The target is Protein yippee-like.

Target sequence: MGLSYNIYLNSSKIYGCKNCKTHLSNHDDIISRNFRGQHGKAYLFDNVVNVTESEPNERNMTTGRHIVRDIHCRQCKETVGWKYDKAYEASEKYKEGKFILEGELLCTVS

Starting minibinder sequence: QNEEEEEEELAKKFLKKIGKYTEKQMLQILKKMKGGYKYVFILKLAKENGFSEKEGFKIADYFMRLLQ

The two are predicted to dock like this:
């Protein structure tokens, strides 16, 4: 299961990029609502589409050191969140491979 | 279907399934843990009792909300 260009989601509730409405993920792909990002509330997802990933970089977070990749809307290039590549703290490894989308950078589409 | 209501229903089913802790006892156990270990503990216990990963995260989110 990989990213591809021009994926259109067809579930009952879809989130898209607030700027350009490109589909980013399904509501049903939210796995946790108890996260915060730079813009307030953030959501942990197990899958996102139609994004590009930056190079990995180390980030010191309140929960410890992580390796993350910023993710950008493929269409308009706006930053929409990040992917957790690695968590150095054992207590945070449950996030690895999962995505954050910032709530304030999303809109509901459809 | 309110997402918070779904989380609460799953958490009640979870506590009943494990049969070992009341809600208050679970919260007391969780308060003693460093933040991320709260998730690790709940996810592991939920998996051991037949809940999916998604269900486990919903259960965990319920307890995290109560701990705030």
């Amino acid at each position: 299961m990989g990213l591809s260009y021009n994926i259109y989601l067809n579930s009952s509730k879809i989130y898209g990029c607030k700027n350009c409405k490109t589909h980013l993920s399904n509501h049903d792909d939210i796995i946790s609502r108890n996260f915060r990002g730079q813009h307030g509330k953030a959501y942990l997802f197990d899958n996102v589409v139609n994004v590009t990933e930056s190079e990995p970089n180390e980030r010191n977070m309140t929960t410890g050191r992580h390796i993350v990749r910023d993710i950008h809307c493929r269409q308009c290039k706006e930053t929409v969140g990040w992917k957790y590549d690695k968590a150095y703290e054992a207590s945070e490894k449950y996030k690895e491979g999962k995505f954050i989308l910032e709530g304030e950078l999303l809109c509901t589409v459809s | 279907q309110n997402e918070e209501e779904e989380e609460e229903e799953l958490a009640k089913k979870f506590l009943k399934k494990i049969g070992k802790y009341t809600e208050k006892q679970m919260l007391q156990i969780l308060k003693k843990m460093k933040g991320g270990y709260k998730y690790v503990f709940i996810l592991k216990l939920a998996k051991e009792n037949g809940f999916s990963e998604k269900e486990g995260f919903k259960i965990a989110d319920y307890f995290m909300r109560l701990l705030q």

All structures and binding outcomes here are computed predictions, not measurements.

## Trial 1

Does Y39S make the binder bind the target better?

Prediction: No, it binds far worse. Binder Y39, on helix 3, hydrogen-bonds to target S32 and N34 and rests against Y94. Serine keeps a hydroxyl but probably lacks the reach and bulk to do the same, and the variant cannot be placed reliably on the target.

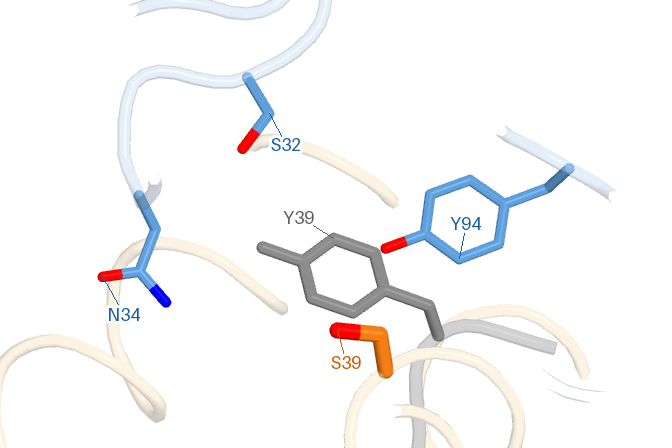
Y39S near target S32, N34 and Y94, with the old side chain gray, the new one orange and target residues blue. These views use one predicted model apiece and draw its polar contacts as dashes; the text goes by what most predictions agree on, which may be fewer bonds.

## Trial 2

How does V40M+E53S+D61M look for binding?

Prediction: Poor; binding deteriorates sharply. Binder V40 only grazes the target, but E53 forms a salt bridge with target K98, and binder D61 hydrogen-bonds to target S32 and the R33 backbone. Losing these carboxylates may be why no convincing complex forms, though the mutations' effects cannot be separated.

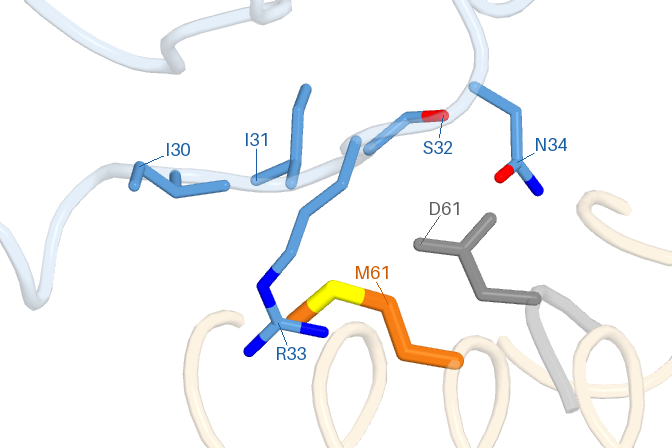
D61M beside target I30 through N34.

## Trial 3

Does Y37D+L43F render the binder less effective?

Prediction: Yes, less effective. Binder Y37 lies against target S91, and binder L43 against target Y94. The variant's placement is uncertain, and either mutation could be responsible.

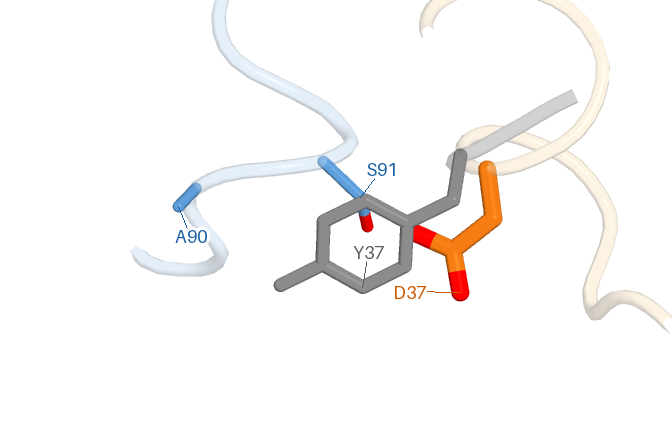
Y37D beside target A90 and S91.

## Trial 4

How does the F57G variant bind compared with the working design?

Prediction: Much more weakly. Binder F57, on helix 4, nestles among target I31, Y94 and K98. Glycine has no side chain and probably leaves this largely nonpolar patch uncovered; no dependable binding arrangement emerges.

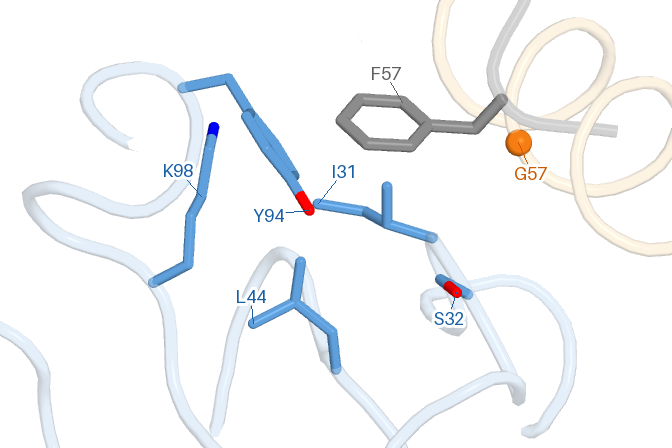
F57G near target I31, Y94 and K98.

## Trial 5

Is the F57Y variant a stronger binder?

Prediction: No, it is weaker. Tyrosine retains the ring that meets target I31, Y94 and K98, but adds a hydroxyl that may be crowded or costly to bury. Without a reliable model of the complex, that explanation is tentative.

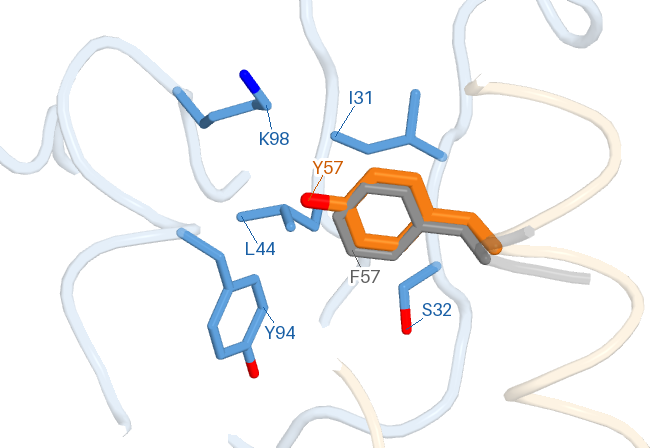
F57Y near target I31, Y94 and K98.

## Trial 6

Does the E3D+G35K variant bind less or more avidly than the working design?

Prediction: More avidly. On binder helix 1, the shorter D3 keeps the hydrogen bond to target H27, stops packing against it and gains a salt bridge with target R33. Binder K35 brushes target N34, where glycine made no lasting contact. The new charge pair plausibly helps, but either mutation may contribute. Both are carried forward.

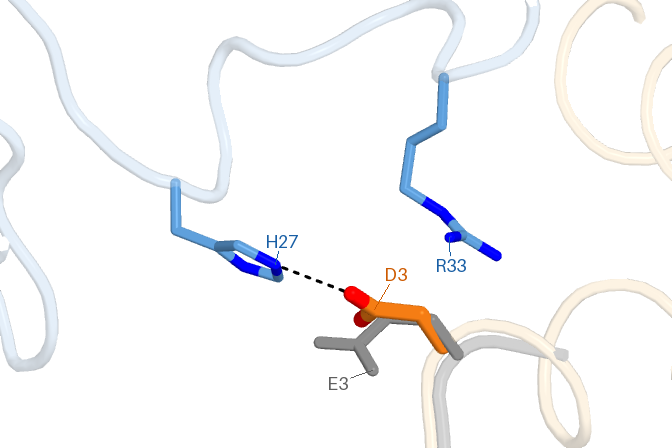
E3D beside target H27 and R33.

## Trial 7

Does L43F alone make the binder bind better?

Prediction: No, it binds worse. In the working design, L43 just reaches target Y94. Phenylalanine makes no consistent target contact, and binder D3 loses its salt bridge with target R33. The larger ring may lack room among its present neighbours.

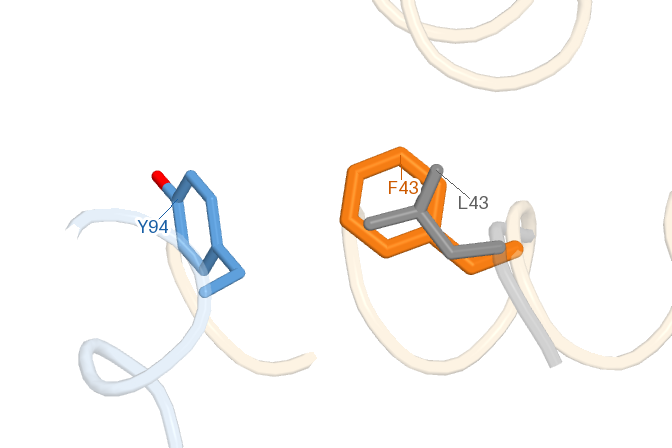
L43F near target Y94.

## Trial 8

How does G36T look for binding?

Prediction: Poor; binding deteriorates. Binder G36 skims target S91, E92 and Y94, while T36 makes a backbone hydrogen bond to S91. However, the binder loses its Y39 hydrogen bond, K54 salt bridge and F57 packing with target N34, D29 and K98, respectively. Added bulk may shift the whole interface.

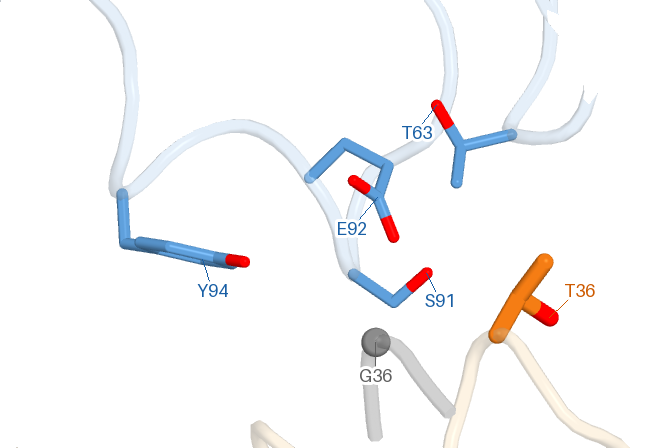
G36T near target S91, E92 and Y94.

## Trial 9

Does Y37E render the binder less effective?

Prediction: No, more effective. Glutamate touches target S91 more lightly than tyrosine does, while binder G36 regains a backbone hydrogen bond to target E92 that the starting design has. Removing the ring may let this part of helix 3 settle better. Y37E joins the working design.

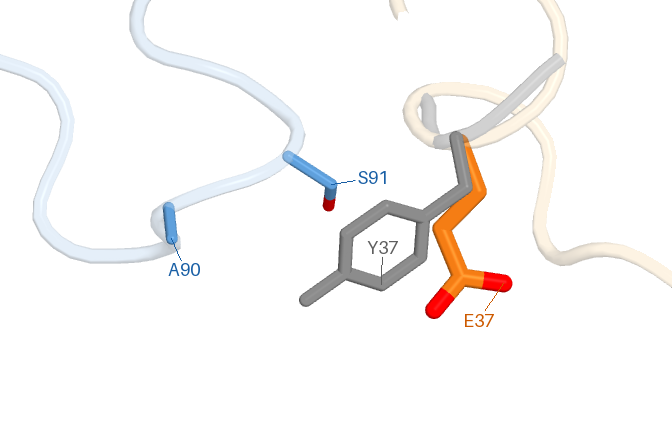
Y37E beside target A90 and S91.

## Trial 10

How does the Y39L+K54Q+D61Q variant bind compared with the working design?

Prediction: Far more weakly. Binder Y39 and D61 hydrogen-bond to the target's S32 to N34 stretch, while binder K54 pairs with target D29 and bonds to the D28 backbone. The mutations remove a hydroxyl and both charges, which together may explain why the variant finds no clear position on the target.

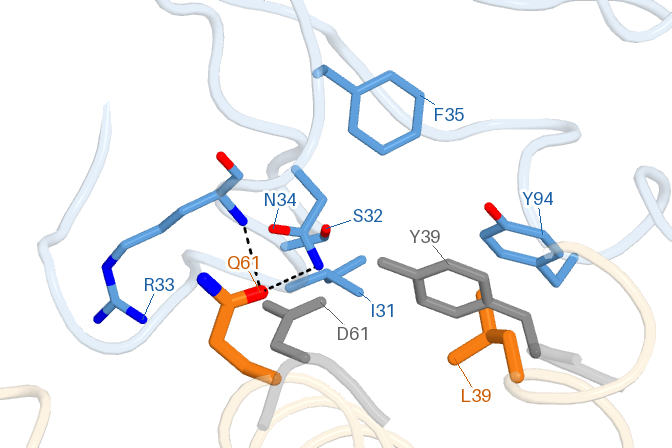
D61Q and Y39L near target S32, R33, N34 and Y94.

## Trial 11

Is the E9R+E37K+L43F variant a stronger binder?

Prediction: No, it is much weaker. Binder E9 has no stable target contact, while E37 grazes target S91 and binder L43 leans on target Y94. L43F is already unfavorable alone and the charge reversals may add to the cost, but the modelled complex is too uncertain to say.

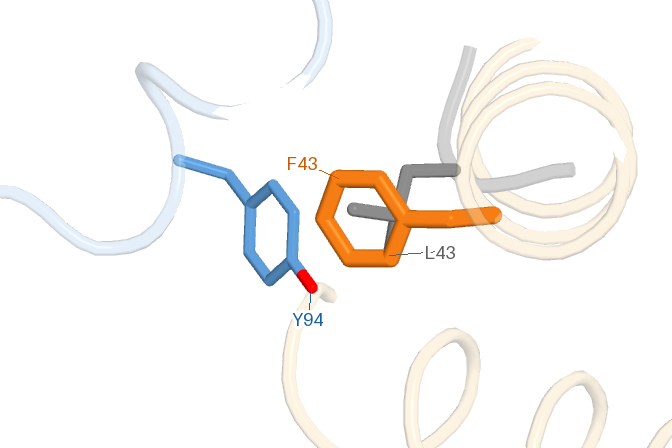
L43F beside target Y94.

## Trial 12

Does the K54N variant bind less or more avidly than the working design?

Prediction: Less avidly. Binder K54 reaches target D29, I31 and the D28 backbone. Asparagine only brushes target I30, and binder F57 loses its packing against target K98. This acidic spot appears to favor lysine's length and positive charge.

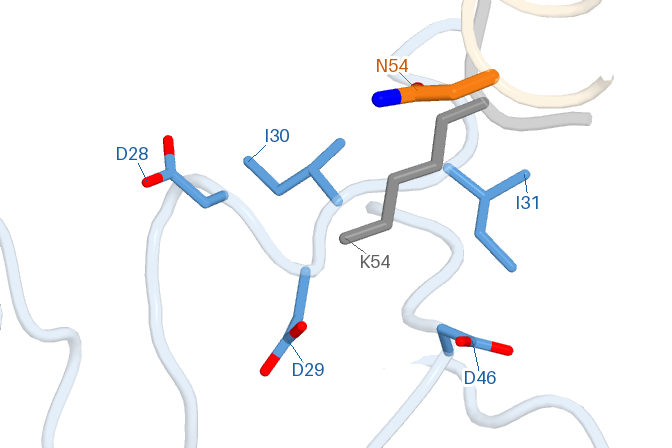
K54N near target D28, D29, I30 and I31.

## Trial 13

Does L43E+K58S+D61Y make the binder bind better?

Prediction: No, it binds far worse. Binder K58 scarcely meets target I31, but L43E puts a charge where leucine covers target Y94, and D61Y replaces the compact partner of target S32 and R33 with a bulky ring. Either could be disruptive, though there is no trustworthy complex to check.

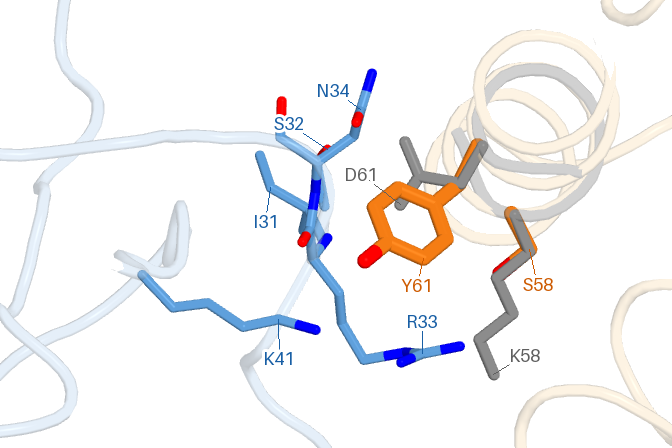
D61Y and K58S, laid onto the earlier design's pose, near target I31, S32, R33 and N34.

## Trial 14

How does L43F+E53M+F57G look for binding?

Prediction: Very promising; binding improves greatly. Binder F43 now covers target I31 as well as Y94. M53 trades glutamate's salt bridge for packing against target I31, Y94 and K98, the patch formerly held by binder F57, while G57 only skims I31. Binder K54 also gains packing against target D29, though binder G36 loses its bond to target E92.

L43F and F57G each hurt predicted binding alone. A likely reading is that removing one ring makes room for F43 and M53, which in turn fill the gap. All three are carried forward.

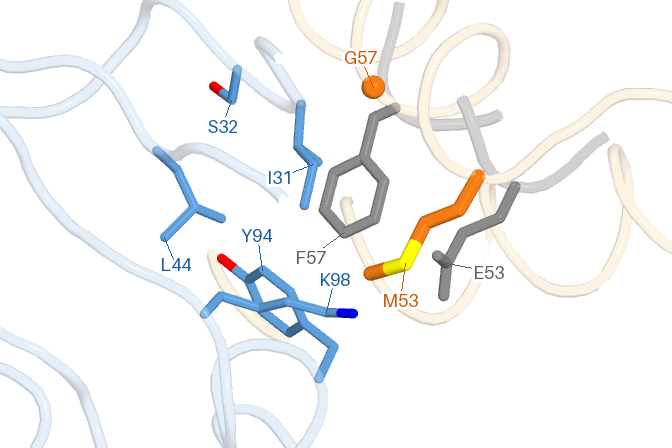
F57G and E53M near target I31, Y94 and K98.

## Trial 15

Does K35N+F43L render the binder less effective?

Prediction: Yes, far less effective. By now binder K35 hydrogen-bonds to the target's N34 backbone, and asparagine loses that contact. L43 still meets target Y94 but misses I31. Binder M53 also slips off target Y94 and K98, and binder Y39 loses its bond to target N34, although binder K54 gains packing on target D28. Leucine may be too small with F57 gone, but K35N could share the blame.

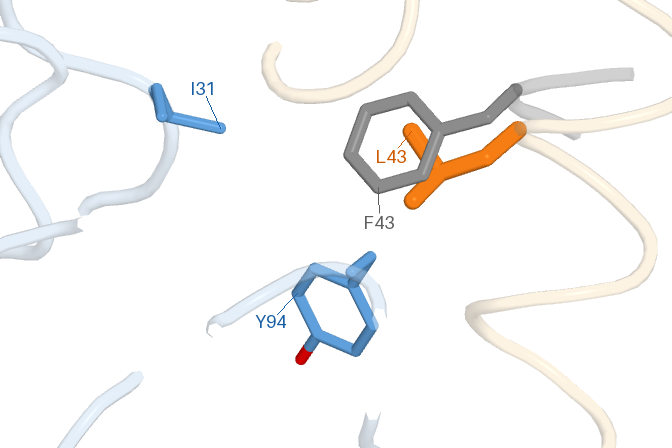
F43L beside target I31 and Y94.

## Trial 16

How does the Y39T variant bind compared with the working design?

Prediction: Much more weakly. Threonine still touches target Y94 but loses tyrosine's hydrogen bonds to target S32 and N34. As with serine, a hydroxyl on a short side chain seems unable to reach that loop.

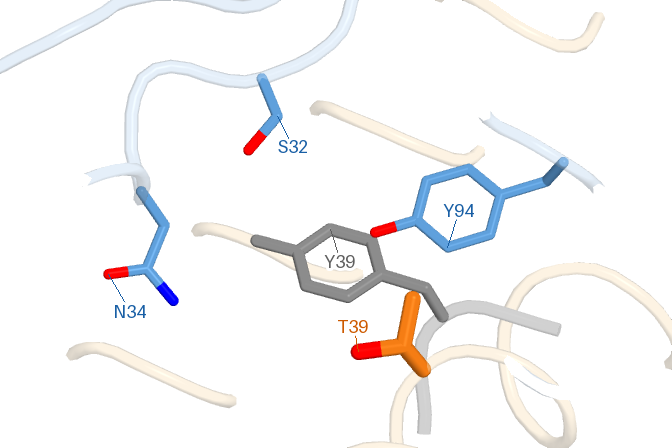
Y39T near target S32, N34 and Y94.

## Trial 17

Is the E4D+M64A variant a stronger binder?

Prediction: Yes, stronger. Binder E4 only grazes target R33, whereas D4 forms a salt bridge with it. Binder position 64 lightly touches target N34 before and after. Meanwhile binder D3 loses its bridge to R33, and binder Y39 its bond to target S32, so the contacts do not clearly explain the gain. Both mutations are kept.

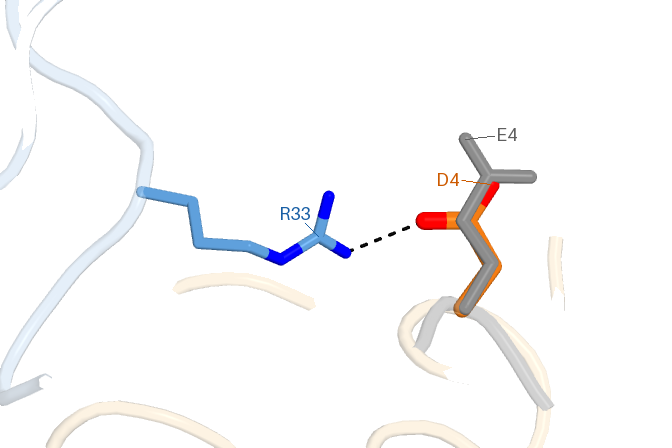
E4D beside target R33.

## What the predictions favor

The best design overall comes from trial 17. It carries E3D+E4D+G35K+Y37E+L43F+E53M+F57G+M64A and is predicted to bind far better than the starting design, with a confidently modelled interface.

Final sequence: QNDDEEEEELAKKFLKKIGKYTEKQMLQILKKMKKGEKYVFIFKLAKENGFSMKEGGKIADYFARLLQ

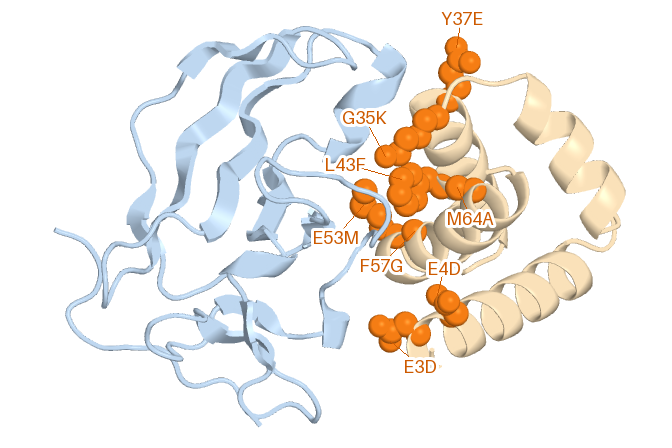
The final complex, with the target pale blue, the binder pale orange and side chains that differ from the start as orange spheres.

The predictions favor nonpolar cover over target I31, Y94 and K98, best supplied here by binder F43 and M53 together with G57. Along the target's S32 to N34 loop, they favor hydrogen-bonding partners: a long aromatic Y39, supported by binder K35 and D61, although those two are never changed alone.

Charges are complementary around this core. Binder K54 meets target D29, while acidic binder residues D3, D4 and E7 gather at target R33. Near target S91, the binder fares better with glycine than threonine at 36, and with glutamate than tyrosine at 37.

The predictions argue against shortening binder Y39 or K54, adding a hydroxyl to F57, or removing that ring without filling its space. Neighbouring positions are best judged together, because mutations that are unfavorable alone can be favorable as part of a combination.